# Antibody Fv designs against an SCP-2 sterol transfer family protein

Target, an SCP-2 sterol transfer family protein from Gammaproteobacteria: MTKFDLLLVFMAGRMQYLSHHHAGFMAMLHNRQFVIQLQTSDMSSVRYFSIKNRRIRSHAQAHNKPDFSLSFKDADYAVKILSKATPMAFMKGMQEGNIKMEGDFGLLMWFNNAAKYLQPDVPKPVRQAIKWVKSQRQNKRQAA

Starting Fv, numbered sequentially along each chain: VH: DVQLQESGPSLVKPSQTLSLTCSVTGDSLNLIILSWIRKFPGNRLEYMGYVLLDGRTYYNPSLKSRISITRDTSKNQYYLDLNSVTTEDTATYYCANYGFDYWGQGTLVTVSA VL: DIVLTQSPATLSVTPGNSVSLSCRASQSRNNFLHWYQQKSHESPRLLIKAADERVSGIPSRFSGSGSGTDFTLSINSVETEDFGMYFCQQTHRKSITFGGGTKLEIK

All structures and binding effects described here were predicted by computation, and none was measured.

## CDR-H2 and CDR-L3

The first design combined H:L52F and L:R93Y (H: and L: mark the antibody's heavy and light chains; unprefixed residues are the target's). H:L52 lay against F105, while L:R93 formed a salt bridge with D67 and touched D104. The pair was a large predicted loss and was discarded. No reliable binding mode emerged. Crowding at F105 or removal of the positive charge could have been responsible, but the mutations were not separated.

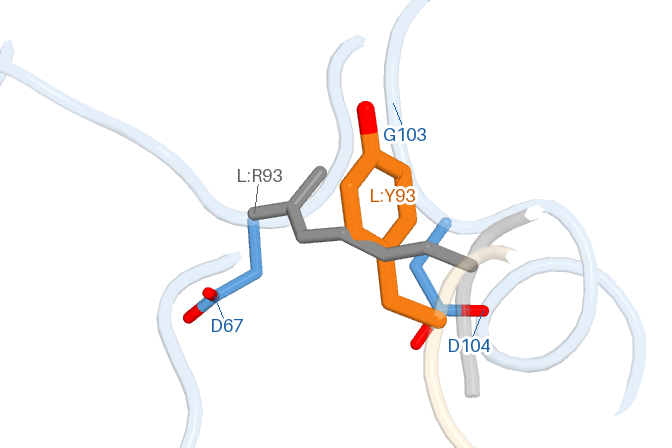
L:R93Y beside D67, G103 and D104, with the old side chain gray, the new one orange and target residues blue, as in all close-ups. Here and below, any dashes link polar atoms that lie close in one sampled model; a bond that most other predictions lack is treated as absent in the text.

H:L53T replaced a leucine that contacted the helical residues M91 and Q95. It ranked better than the start and became the working design. Threonine kept those contacts and added M94, although the bridge from L:R93 to D67 disappeared. A short side chain with both a methyl and a hydroxyl probably suited this border between methionines and a polar glutamine.

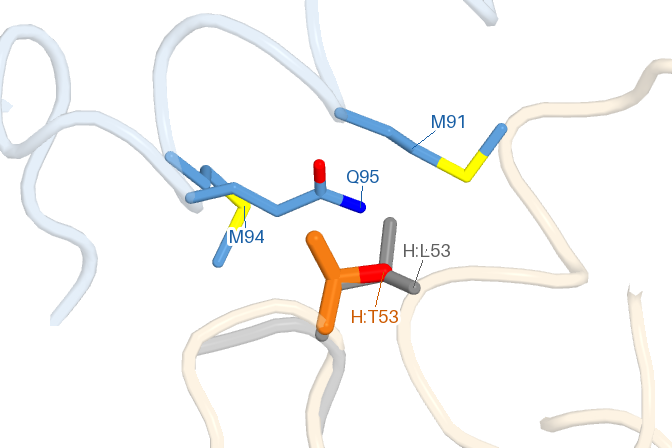
H:L53T with M91, M94 and Q95.

## CDR-H1 and the light-chain edge

H:I32F altered a residue set among F90, M91, M94 and M101. It was predicted to weaken binding sharply and was dropped. The complex could not be modelled with confidence, suggesting that this hydrophobic site lacked room for an aromatic ring.

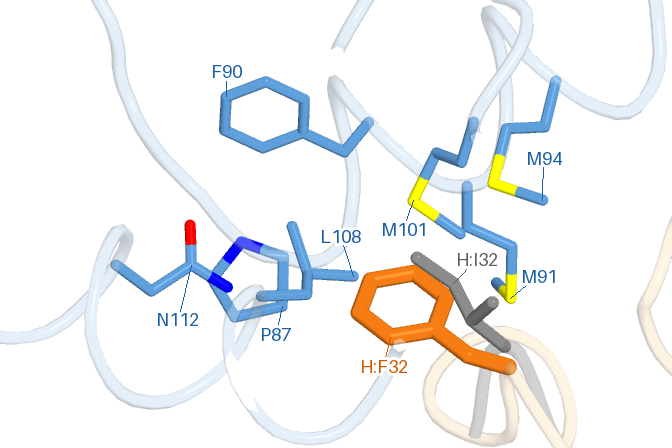
H:I32F among target residues including F90, M91, M94 and M101.

The next design paired H:N30S, at a residue that grazed M109, with L:N31T, at one that rested against R32. It outperformed the working design in silico, and both mutations were carried forward. H:S30 still only brushed M109, L:T31 held no consistent contact, and the framework residue H:T73 regained contact with Q95. These small shifts did not explain the gain or assign it to either mutation.

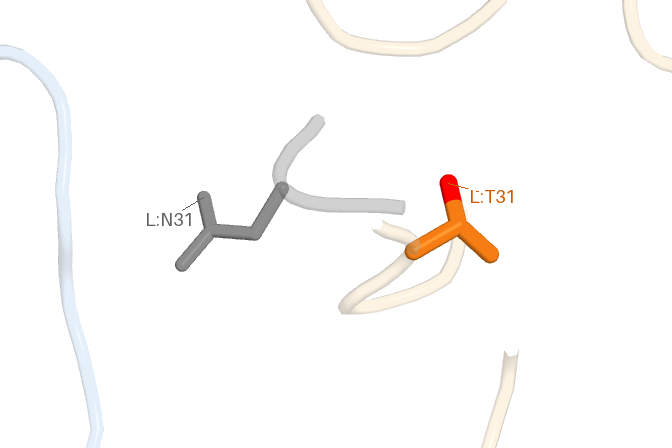
L:N31T, with the old binder overlaid on the new pose and no target residue near enough to draw.

L:D52E lengthened a CDR-L2 aspartate that hydrogen-bonded to the target's loop histidine H30. The ranking was essentially unchanged, and aspartate was retained. Glutamate only skimmed H30 and N31, so the hydrogen bond apparently contributed little.

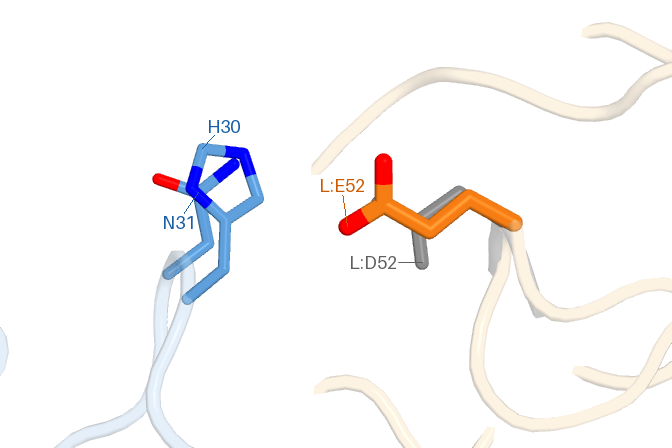
L:D52E near H30 and N31, with the old binder overlaid on the new pose.

## CDR-H1 and CDR-H2 at the target helices

H:Y50V removed a CDR-H2 tyrosine that made only light contact with F105. The design ranked far worse and was rejected. It gave no dependable model of the complex. So slight a contact did not account for the loss, although the ring may have supported neighboring antibody loops in a way valine could not.

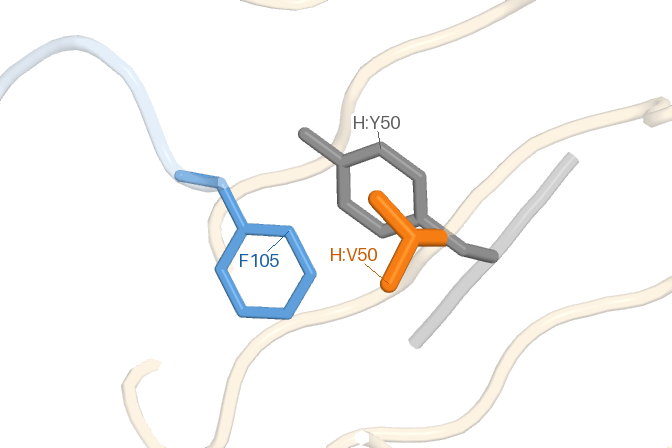
H:Y50V beside F105.

H:I32P was then combined with the reversion H:T53L. H:I32 contacted M91, M94, M101 and L108, while H:T53 lay against M91 and M94 and hydrogen-bonded to Q95. The result was a large predicted loss, and neither mutation was kept. The antibody could not be placed reliably. Proline may have distorted CDR-H1, since it restricts the backbone and lacks an amide hydrogen, while leucine had no hydroxyl to offer Q95.

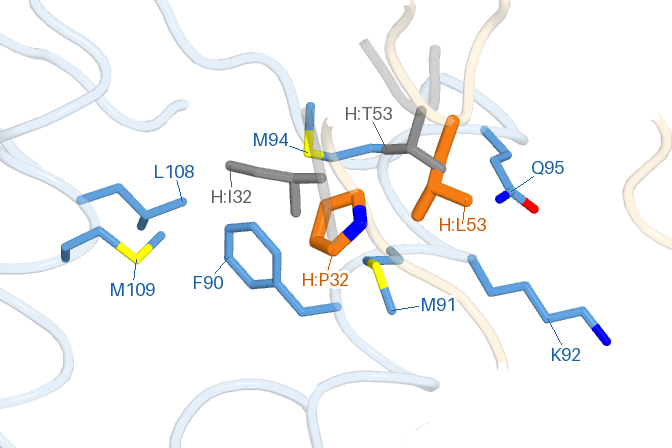
H:I32P and H:T53L near M91, M94, Q95 and L108, with the variant overlaid on the earlier design's pose.

H:T53L alone replaced the same threonine, with its methionine contacts and its bond to Q95. It underperformed in silico, so threonine stayed. Leucine touched M91 and Q95 but lost M94 and the hydrogen bond. H:D54 also left M94, and H:D27 lost both P87 and its bond to the M88 backbone. The larger side chain probably shifted how both loops sat on the helix. The milder loss here implied that proline had added to the preceding one.

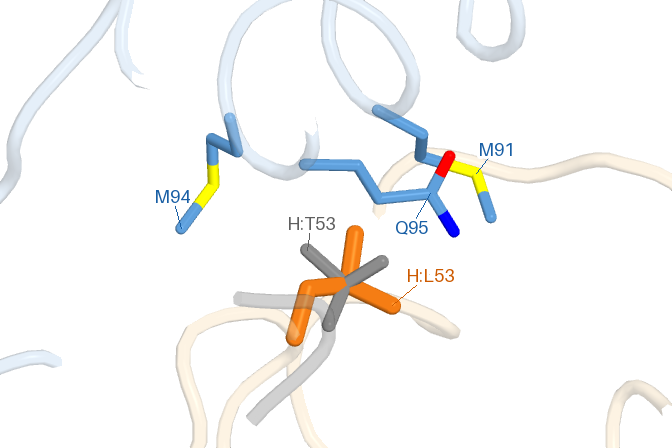
H:T53L with M91, M94 and Q95.

H:D54N neutralized a CDR-H2 aspartate that leaned against M94. The mutation was predicted to weaken binding greatly and was set aside. No credible binding mode was found. Contact with methionine did not explain a need for charge, but the carboxylate may have stabilized the loop itself.

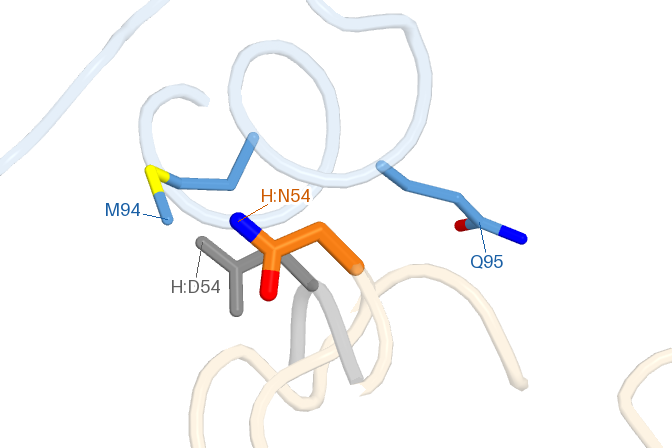
H:D54N near M94 and Q95.

Another design joined H:L31I, at a leucine touching M91, with L:N30S, at an asparagine marginally in contact with Q33. It ranked far below the working design, which remained in place. The position of the antibody became uncertain. Branching close to the backbone may have disturbed CDR-H1, or serine may have been too short for its polar surroundings; the pairing left this unresolved.

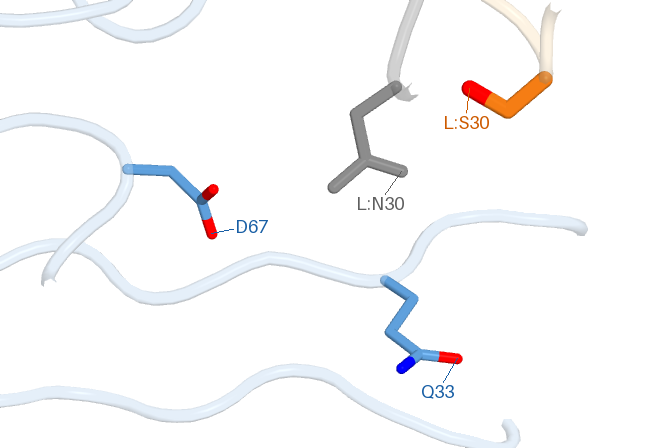
L:N30S near Q33 and D67, with the variant overlaid on the earlier design's pose.

H:L29I changed a leucine that spanned two helices, contacting P87 and F90 on one and L108, M109 and N112 on the other. It underperformed severely in silico and was not adopted. No trustworthy complex was obtained. Because the two residues are equal in size and similarly hydrophobic, the site probably depended on leucine's shape, with its branch farther from the backbone.

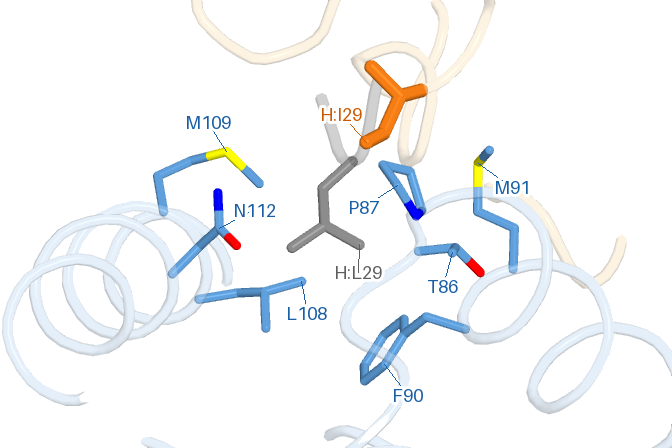
H:L29I near P87, F90, L108, M109 and N112, with the variant overlaid on the earlier design's pose.

## Light-chain charges

L:K49E reversed the charge of a framework lysine at the fringe of N113. It came with L:R93K, at an arginine that now only grazed P66, D67, G103 and D104. Together they produced a large predicted loss and were discarded. The binding mode was left undefined, which such faint contacts did not explain. The charge reversal or removal of arginine's broad hydrogen-bonding group might have mattered. Both designs that replaced L:R93 had ranked far worse, but each included a second mutation.

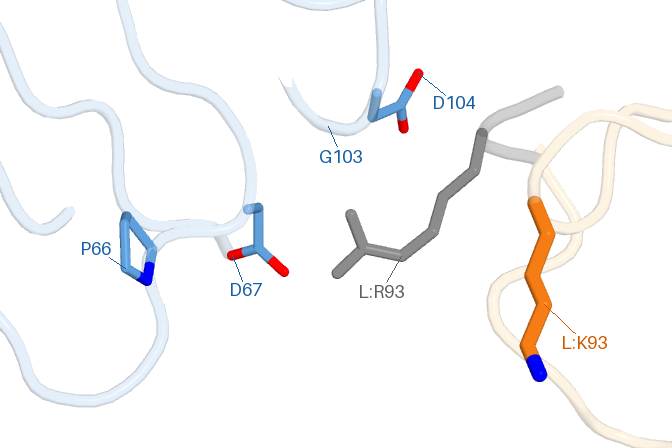
L:R93K near P66, D67, G103 and D104, with the variant overlaid on the earlier design's pose.

## CDR-H1 and the third CDRs

H:L34W enlarged a CDR-H1 residue that had no persistent contact with the target. It ranked worse, and leucine was kept. Tryptophan made no lasting contact either, while H:D27 lost both its packing against M88 and its bond to that residue's backbone. The added bulk probably displaced the loop from within the antibody.

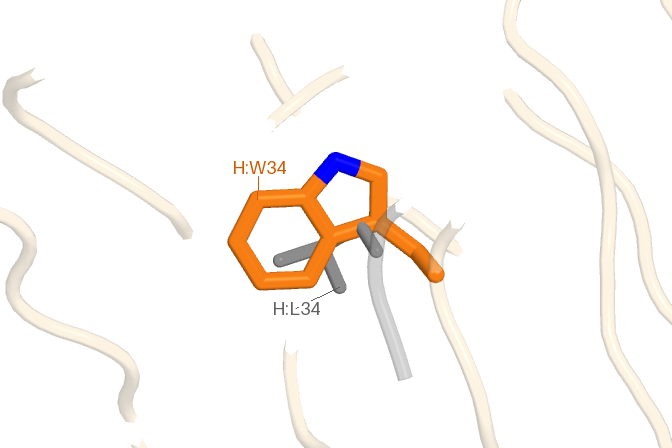
H:L34W, with no target residue near enough to draw.

H:I32V trimmed the isoleucine among M91, M94, M101 and L108, and L:H92Y replaced a CDR-L3 histidine that did not regularly reach the target. The combination was predicted to strengthen binding and became the working design. Valine kept M91, M94 and L108 and exchanged M101 for F90, while tyrosine lightly touched D104. L:R93 recovered its salt bridge with D67, and H:T53 lost its bond to Q95. Neither mutation could be credited alone, although a snug site at H:32 would fit both this result and the loss with phenylalanine.

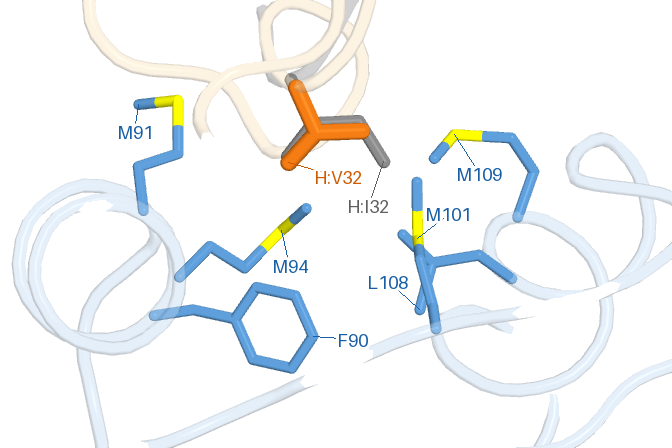
H:I32V with F90, M91, M94, M101, L108 and M109.

H:Y98L replaced a CDR-H3 tyrosine that sat against G106 and hydrogen-bonded to its backbone. This was a predicted gain and was carried forward. Leucine contacted F105 and M109 instead, and H:S30 closed in on M109, although H:D27 lost its packing against M88. Nonpolar contact along this helix apparently outweighed the lost hydrogen bond.

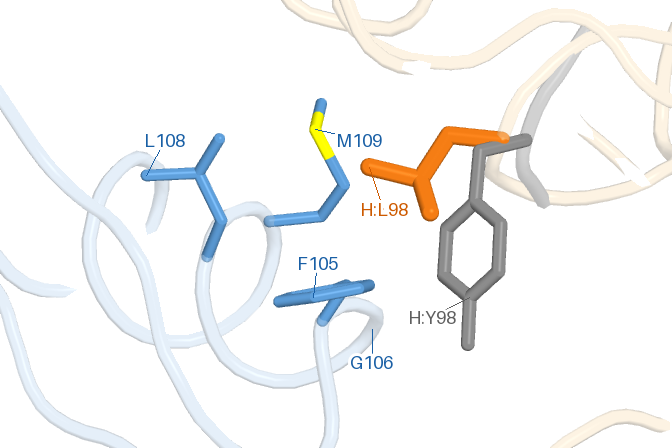
H:Y98L with F105, G106, L108 and M109.

H:I33L moved the branch point of a CDR-H1 side chain that rested on F105. It outperformed the working design in silico and was adopted. Leucine contacted the same residue, so no new partner explained the gain. Its shape may simply have fitted the ring better.

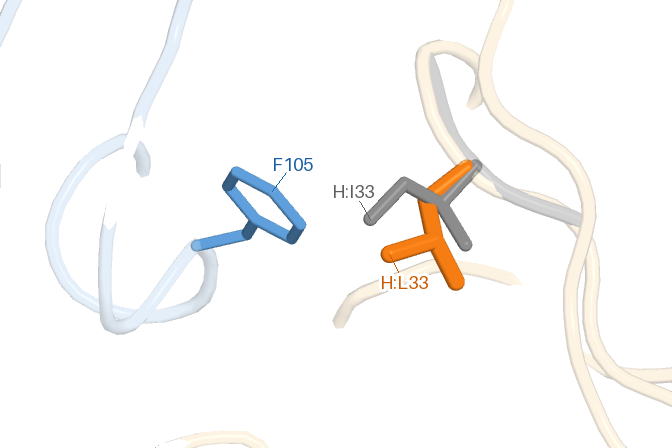
H:I33L against F105.

## The best design

The H:I33L design was the best overall and ranked far better than the start, with a confidently modelled interface. It carried H:N30S, H:I32V, H:I33L, H:L53T, H:Y98L, L:N31T and L:H92Y.

Its sequence: VH: DVQLQESGPSLVKPSQTLSLTCSVTGDSLSLVLLSWIRKFPGNRLEYMGYVLTDGRTYYNPSLKSRISITRDTSKNQYYLDLNSVTTEDTATYYCANLGFDYWGQGTLVTVSA VL: DIVLTQSPATLSVTPGNSVSLSCRASQSRNTFLHWYQQKSHESPRLLIKAADERVSGIPSRFSGSGSGTDFTLSINSVETEDFGMYFCQQTYRKSITFGGGTKLEIK

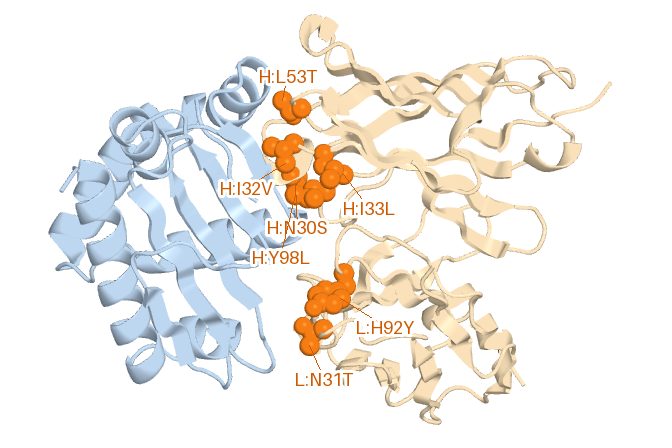
The whole final complex, with the target pale blue, the binder pale orange and side chains that differ from the start as orange spheres.

## What the predictions favored

The predictions favored compact aliphatic side chains against the hydrophobic helices bearing F90, M91, M94, F105, L108 and M109. These were leucine at H:29 beside F90 and N112, valine or isoleucine at H:32 among F90, M94, M101 and L108, and leucines at H:33 and H:98 against F105. H:L31 covered M91, and H:Y50 and H:L52 also met F105. At the more polar edge by Q95, threonine at H:53 was preferred to leucine.

Polar contacts surrounded this core in the best model, though most were never tested alone. H:D27 bonded to the M88 backbone, H:R56 and L:K94 formed salt bridges with E102, and L:D52 and L:E53 paired with R32. L:R93 bonded to D104 through its backbone; its bridge to D67 came and went among the improved designs and appeared dispensable.

The predictions argued against aromatic bulk at H:32 or H:34 and probably against proline at H:32. They also disfavored replacing H:Y50 with valine and neutralizing H:D54, despite the modest contacts of both residues. Exchanging leucine and isoleucine called for particular care, since leucine was favored at both H:29 and H:33 even though the swap changed only the shape of the side chain.